Client: The target is a bacterial PaaI family thioesterase, with this sequence: MSSQELPAGAEALAPHQRDFLADILASEFYRWCGVEVLEIGGEESRLRFRPRSEMLAPWGTLNGSLLNALLELPSFLALLPKLEAEEGAVTNDIFIQQLRAVPGDAEVTLRGRLLRRSRSMAWTEAEARVEDRLCATARITKSVVPTPR

The starting minibinder is: DDDDSITEVTVRVDDEDDEDGSFVEVTAWRIRRGNRYFMTVHVRSFGMPDGVVIFAIIIASLLVENN

Co-folded model of the target and the binder:
């Protein structure tokens, strides 16, 4: 990923938040999936990806396991702008429901929302859509923990 | 109905070297009713890096899909 590629809204991130974003997006898994962050800020995030042939089930829809794994990312990115320099976040609970198969030739939009942050906890949600069709939802609880320096 | 079934898989990973009892547990259900099916995934995690959580989700999801 180029050092100049920032999503819309990322210019408002503090330097430590931008570094955190870069570390997350350097993940081999997210890079392999081809996830593109479109917008971050305002307690929301918006991402997209397009399935490739190796990401499909034999019957031509997106492999459900990959979609499940990807839903945590928009949730975390919705929280990221609210994290201080000394803070990280770890997952406590995820509840996912897949509601519709994703066609293998579709563009998938992932959206995240921060519902609330207390001092030590954050509650978020994420969804995956193809155009206006809701394909999956997630509710995700994160603990806000000290990050190692 | 021959296809009216529920498949459940649980995957648990513990950190054997962690005195604080770090773990991740993923339970996945696939529910088939008639010509539709749904998948539900519950994750509980304590002290685990996000990469381990993601891996556990993938494994549980694959196992439930292949049953």
């Amino acid at each position: 990923m180029s050092s100049q590629e920032l999503p819309a809204g990322a210019e408002a991130l503090a330097p430590h938040q931008r570094d955190f974003l870069a570390d997350i997006l350097a993940s081999e898994f997210y890079r392999w999936c081809g996830v593109e962050v479109l917008e971050i800020g305002g307690e929301e995030s918006r991402l997209r990806f397009r399935p490739r042939s190796e990401m499909l089930a034999p019957w031509g829809t997106l492999n459900g396991s990959l979609l499940n794994a990807l839903l945590e990312l928009p949730s975390f990115l919705a929280l990221l702008p609210k994290l201080e320099a000394e803070e990280g976040a770890v997952t406590n609970d995820i509840f996912i429901q897949q509601l519709r198969a994703v066609p293998g030739d579709a563009e998938v939009t992932l959206r995240g929302r921060l519902l609330r942050r207390s001092r030590s906890m954050a509650w978020t949600e994420a969804e995956a859509r193809v155009e206006d069709r809701l394909c999956a939802t997630a509710r995700i609880t994160k603990s806000v923990v000290p990050t190692p320096r | 109905d021959d296809d009216d079934s529920i498949t459940e898989v649980t995957v648990r990973v513990d950190d054997e070297d962690d005195e604080d009892g770090s773990f991740v547990e993923v339970t996945a259900w696939r529910i088939r009713r008639g010509n539709r099916y749904f998948m539900t995934v519950h994750v509980r995690s304590f002290g685990m890096p996000d990469g381990v959580v993601i891996f556990a989700i993938i494994i549980a999801s694959l196992l439930v899909e292949n049953n």

Consultant: All structures and effects described here come from computational prediction and may not reflect real binding.

Client: What happens when the binder takes F38Q, M39H and T40Y together?

Consultant: The modelled interaction is about as strong as before, so the starting design stays the current lead. On the binder's third strand, His39 keeps methionine's backbone pairing with target Gln98 and adds a hydrogen bond to it. Tyr40 extends threonine's packing from target Phe95 to Gln97, while Gln38 has no stable contact. Losses elsewhere may offset the gains: binder Ser45 lets go of target Thr91, and binder Asp50 loses its salt bridge with target Lys142.

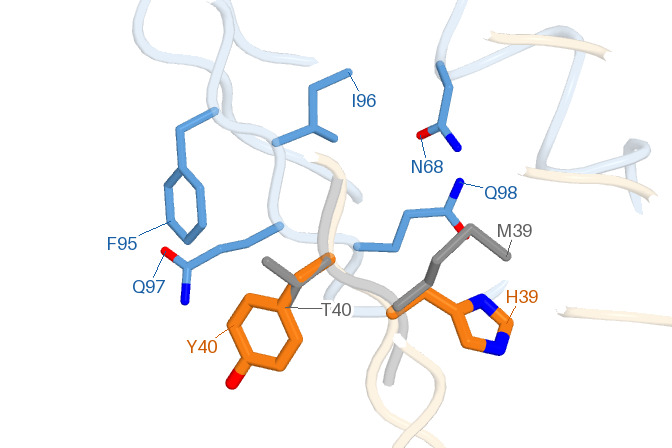
M39H and T40Y near target Phe95, Gln97 and Gln98, with old side chains in gray, new ones in orange and target residues in blue. Only one of the repeated predictions is pictured each time, with dashes for its possible hydrogen bonds; the text counts only contacts that most of the models share.

Client: What about I58L, in the binder's helix?

Consultant: The calculation shows no real preference, and Ile58 stays. Isoleucine rests against target Phe29 and Ala69, whereas leucine trades Phe29 for Ser65 and Leu66. This helical patch seems to accept either similarly sized hydrophobic side chain.

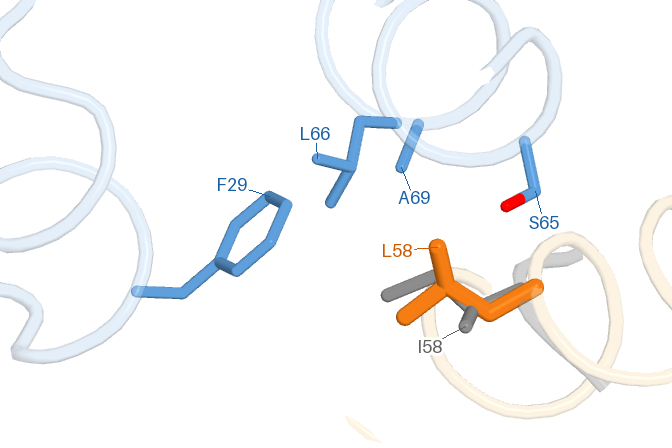
I58L with target Phe29, Ser65, Leu66 and Ala69.

Client: And R44Y, on the third strand?

Consultant: It is strongly disfavored by the calculation, which finds no reliable placement for the mutant. Binder Arg44 only grazes target Asn92 and Asp93, so its contacts do not explain an effect this large.

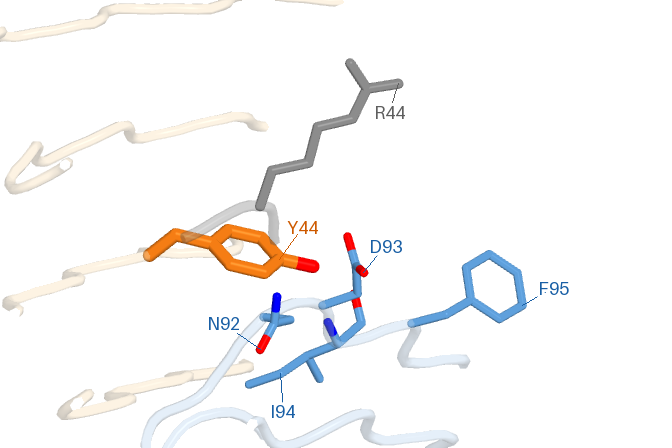
R44Y overlaid on the earlier design's pose, near target Asn92 and Asp93.

Client: How does T40I fare?

Consultant: The modelled interaction gets much weaker, with no convincing bound arrangement. Binder Thr40 lies against target Phe95. Isoleucine might seem a natural partner for that ring, but it removes a hydroxyl group. Since tyrosine was tolerated in a combined mutant, this position may need some polar character.

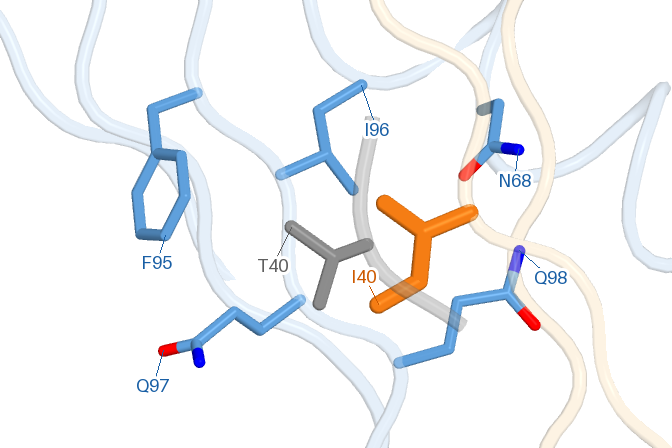
T40I superimposed on the earlier design's pose, beside target Phe95 and Gln97.

Client: Suppose V41P, V43E and V53Y are combined?

Consultant: The calculation heavily disfavors them and cannot settle on a complex. Binder Val41 and Val43 pack against target Ile96 and Ile94 respectively and pair with their backbones, joining the two proteins strand to strand. Proline lacks the backbone NH used in such pairing, and glutamate brings charge to a hydrophobic contact. Tyrosine adds bulk where Val53 just brushed target Glu72 and Ile94. Any of these could contribute.

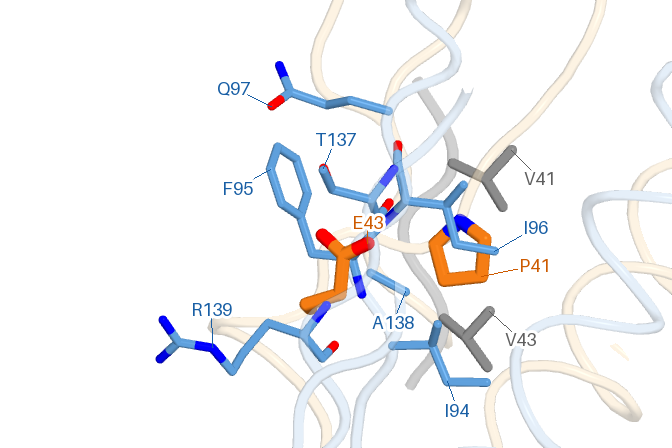
V43E and V41P laid onto the earlier design's pose, along target Ile94 to Gln97.

Client: What does S45N do?

Consultant: It leaves the modelled interaction essentially unchanged and is not adopted. Like serine, binder Asn45 pairs with the backbone of target Asn92 and hydrogen bonds to the backbone of Thr91. Either small polar residue appears able to do this job.

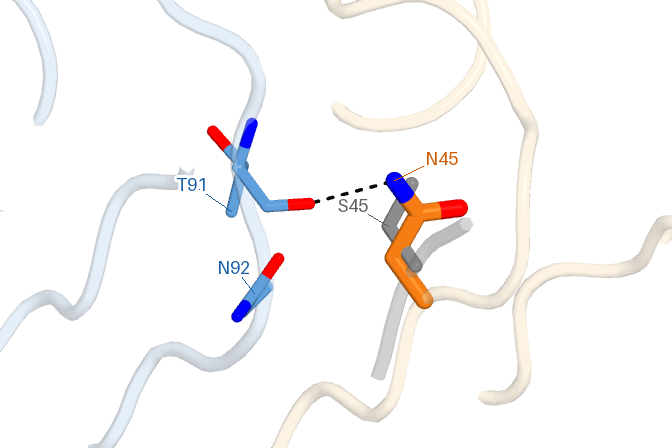
S45N beside target Thr91 and Asn92.

Client: And G51D, in the helix?

Consultant: The modelled interaction gets stronger, making this mutant the current lead. The contacts offer no explanation: neither residue touches the target steadily, and binder Ile54 even loses contact with target Tyr30. Aspartate often stabilizes the start of a helix, while glycine is flexible, so the benefit may lie within the binder.

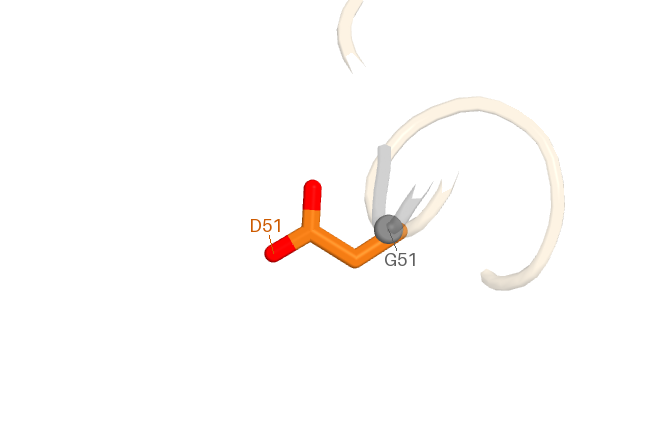
G51D, with no target residue close enough to be drawn.

Client: With Asp51 in place, what comes of R44G?

Consultant: This substitution is disfavored by the calculation, so Arg44 remains. Glycine has the same marginal contact with target Asn92 and Asp93. It may loosen the strand, although that would not account for the result with tyrosine.

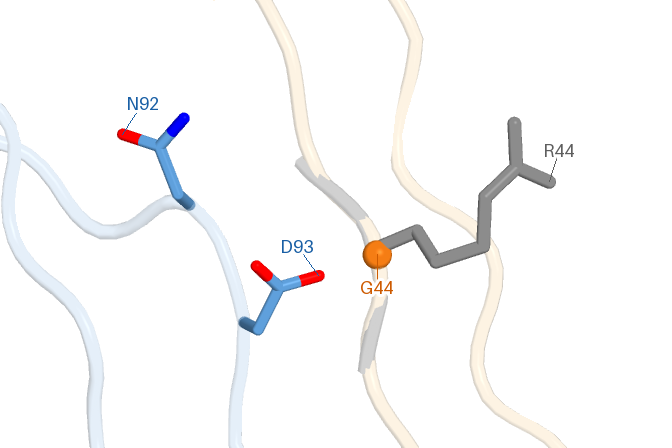
R44G near target Asn92 and Asp93.

Client: What about V43E by itself?

Consultant: The modelled interaction becomes far weaker, and no dependable pose emerges. So this substitution is damaging even without the two that accompanied it earlier. Binder Val43 packs on target Ile94 beside their backbone hydrogen bonding, where a carboxylate would probably be costly to shield from water.

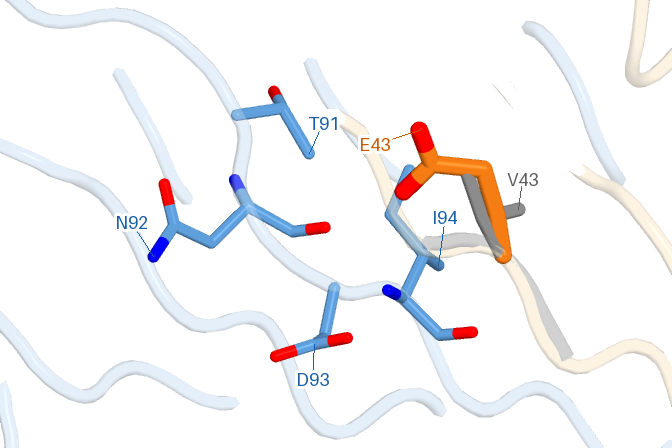
V43E with target Thr91, Asn92, Asp93 and Ile94.

Client: How does the calculation treat T40E?

Consultant: It favors the mutant, which becomes the current lead, carrying Asp51 and Glu40. Glutamate keeps threonine's contact with target Phe95 and also reaches Gln97, packing against it and forming a hydrogen bond. Binder Ile54 regains target Tyr30 too. Glutamate's carbon chain can lie along the ring while its tip meets the amide, which fits the polar preference suggested by isoleucine.

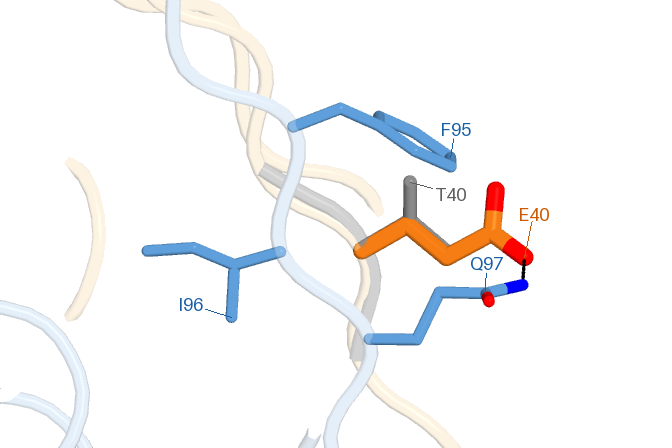
T40E alongside target Phe95, Ile96 and Gln97.

Client: What if I54V, I58F and N67Q come together?

Consultant: The modelled interaction holds roughly level, and the current lead is unchanged. Binder Val54 keeps target Phe29 but exchanges Tyr30 for Ala69. Binder Phe58 leaves Phe29 and covers target Ser65, Leu66 and Ala69. Position 67 has no lasting contact either way. New hydrogen bonds to target Thr91 and Ser65 appear elsewhere, without a net benefit.

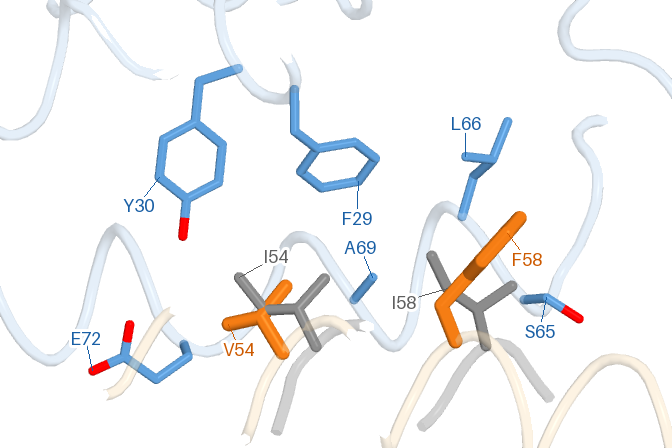
I54V and I58F among target Phe29, Tyr30, Ser65, Leu66 and Ala69.

Client: And F38M with S45R and F46I?

Consultant: That combination is strongly disfavored by the calculation. Binder Met38 packs on target Leu99, which phenylalanine only skimmed, Arg45 retains the backbone pairing with target Asn92, and position 46 still has no steady partner. However, binder Asp50 loses both its salt bridge with target Lys142 and its proximity to the like-charged Glu72, and Ile54 loses target Tyr30. The start of the binder's helix may have shifted, but no single substitution can be blamed.

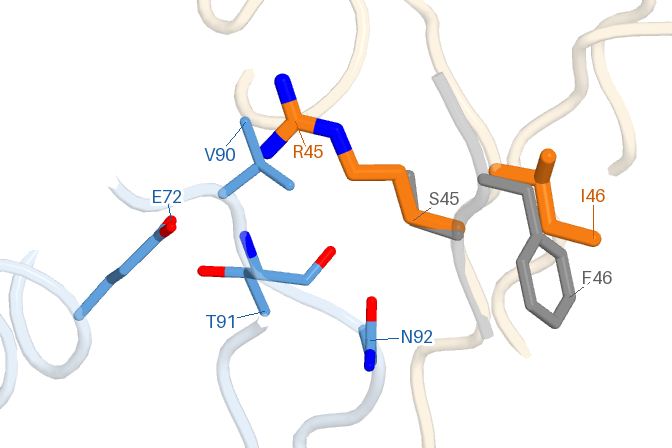
S45R and F46I near target Glu72, Val90, Thr91 and Asn92.

Client: What is the effect of F46M?

Consultant: The modelled interaction gets weaker, so Phe46 stays. Neither side chain contacts the target consistently, and the only new contact is a hydrogen bond from binder Glu65 to the backbone of target Gly64. That does not explain the decline. Perhaps the ring supports the binder's own fold.

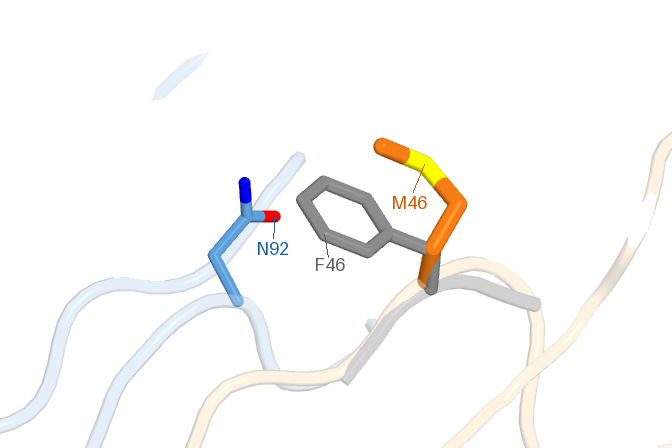
F46M near target Asn92.

Client: How does I58F do alone?

Consultant: The calculation disfavors it by a wide margin. The ring reaches target Ser65 and Leu66 but gives up isoleucine's contacts with Phe29 and Ala69. Binder Ile54 also loses target Tyr30, and Met39 stops packing on target Gln98. Phenylalanine was tolerated alongside I54V and N67Q, so the smaller Val54, one helical turn away, may have made room for it.

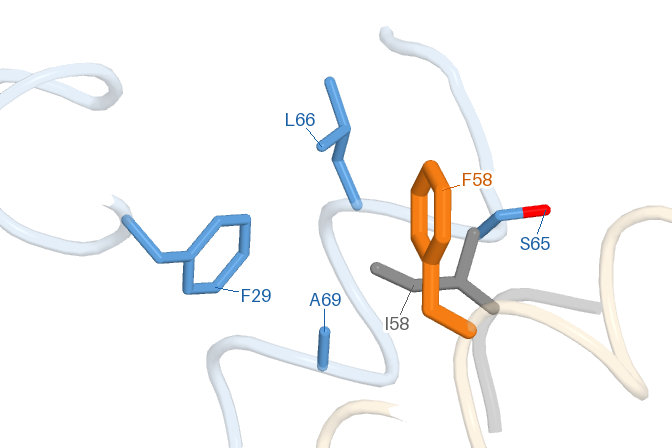
I58F with target Phe29, Ser65, Leu66 and Ala69.

Client: What about reversing a charge with R44E?

Consultant: The modelled interaction weakens sharply. Binder Glu44 still only brushes target Asn92 and Asp93, and Ile54 loses target Tyr30. Tyrosine, glycine and glutamate all remove a positive charge, so arginine may help through attraction to Asp93 or by supporting the binder's fold. No steady contact confirms this.

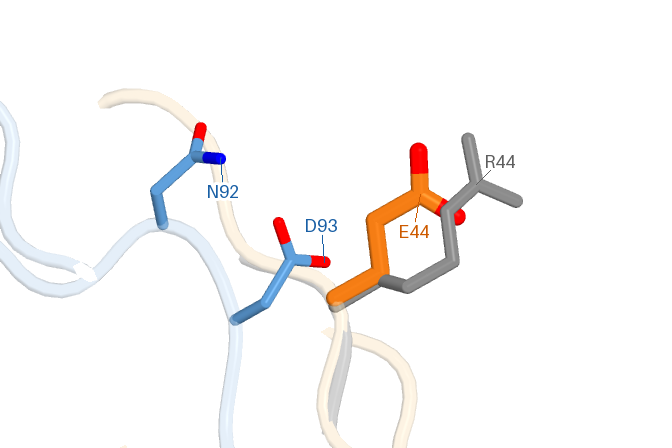
R44E beside target Asn92 and Asp93.

Client: How do S45E, S61T and E65V fare as a set?

Consultant: They are heavily disfavored by the calculation, leaving no trustworthy pose. In the current lead, binder Ser45 pairs with target Asn92, Ser61 sits against target Ser65 and hydrogen bonds to Asn68, and Glu65 grazes target Trp59. Threonine could crowd serine's niche, both it and valine are modest helix formers, and glutamate adds bulk and charge to the strand. Their effects cannot be separated.

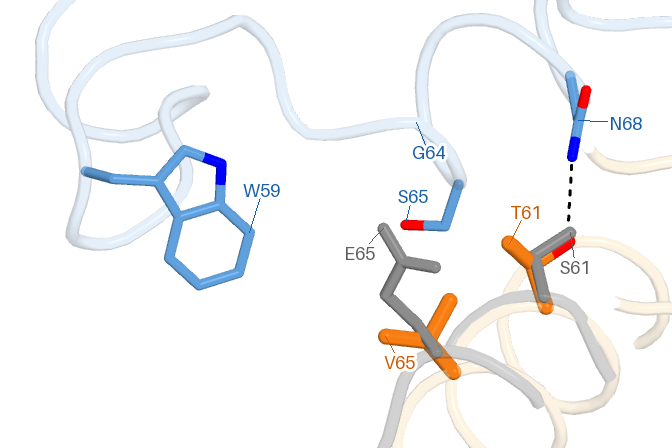
S61T and E65V near target Trp59, Gly64, Ser65 and Asn68.

Client: And I57F?

Consultant: With this substitution the modelled interaction gets much weaker. Binder Phe57 keeps isoleucine's contact with target Asn68 and extends to Ile94 and Ile96. Meanwhile binder Glu40, Val41 and Ile54 lose their packing on target Phe95, Ile96 and Phe29 respectively. The ring seems to wedge into space its neighbors need, so its extra contacts come at their expense.

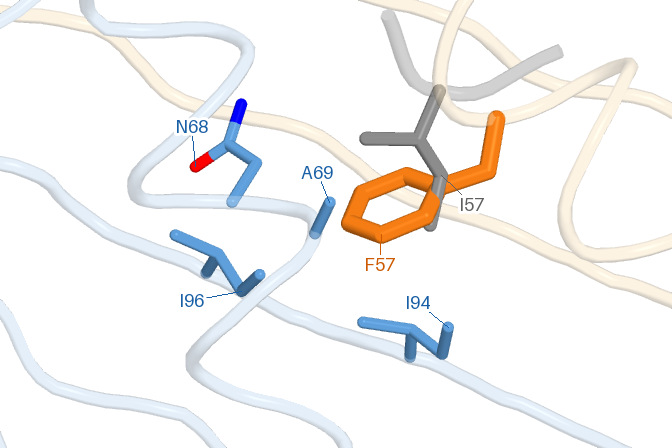
I57F with target Asn68, Ala69, Ile94 and Ile96.

Client: What happens with D1N, R33I and E65L?

Consultant: This mutant is favored by the calculation and becomes the current lead. Binder positions 1 and 33 make no stable target contact before or after. Leu65, near the end of the binder's helix, packs against target Gly64, whereas glutamate only grazed Trp59. Leucine suits a helix and can cover the backbone that glycine leaves exposed. That is a plausible contribution, but the other two substitutions could act through the binder's fold.

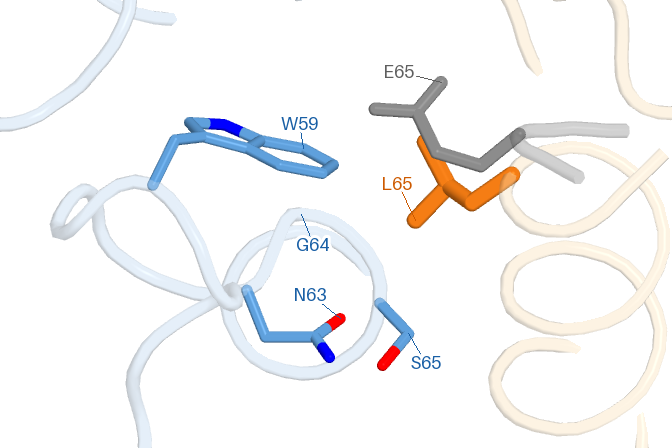
E65L near target Trp59, Asn63, Gly64 and Ser65.

Client: Which design comes out best overall?

Consultant: That last mutant, carrying D1N, R33I, T40E, G51D and E65L. Its modelled interaction is far stronger than the starting design's, and its interface is predicted with confidence.

Its sequence is: NDDDSITEVTVRVDDEDDEDGSFVEVTAWRIRIGNRYFMEVHVRSFGMPDDVVIFAIIIASLLVLNN

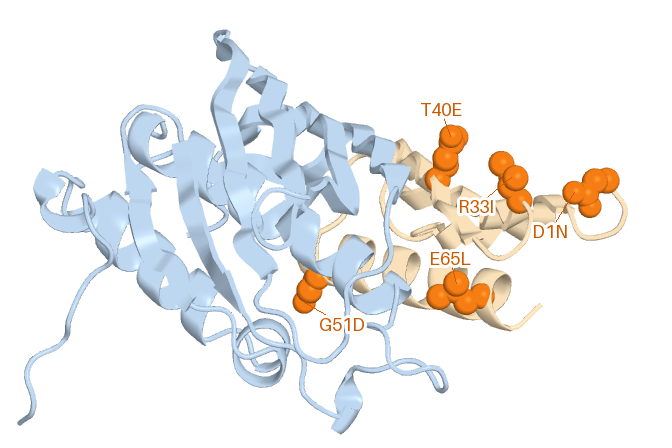
The final complex, with the target in pale blue, the binder in pale orange and side chains that differ from the start as orange spheres.

Client: So what does this target want from a binder?

Consultant: The predictions favor a strand and a helix working together. Binder Met39, Val41, Val43 and Ser45 pair with the backbones of target Gln98, Ile96, Ile94 and Asn92, respectively. Compact hydrophobic side chains suit binder positions 41 and 43, and a small polar one suits 45. Position 40 does best with glutamate, which lies on target Phe95 and hydrogen bonds to Gln97.

On the helix, the predictions favor medium aliphatic residues at binder positions 54, 57 and 58, against target Phe29, Asn68 and Ala69. Binder Asp50 supplies a salt bridge to target Lys142 and hydrogen bonds to Thr91, and little Ser61 bonds to target Asn68. Leucines at binder positions 62 and 65 cover target Ser65 and Gly64, although Leu65 was never assessed alone. Binder Arg44, Phe46 and Asp51 are also preferred, despite little or no direct contact.

The calculation argues against glutamate at binder position 43, isoleucine at 40, replacing Arg44, and phenylalanine at 57 or, as a lone substitution, at 58. Proline in the pairing strand is also suspect, though it appeared only in combination. Here, a side chain that preserves its neighbors' packing tends to be favored over a larger one that touches more of the target.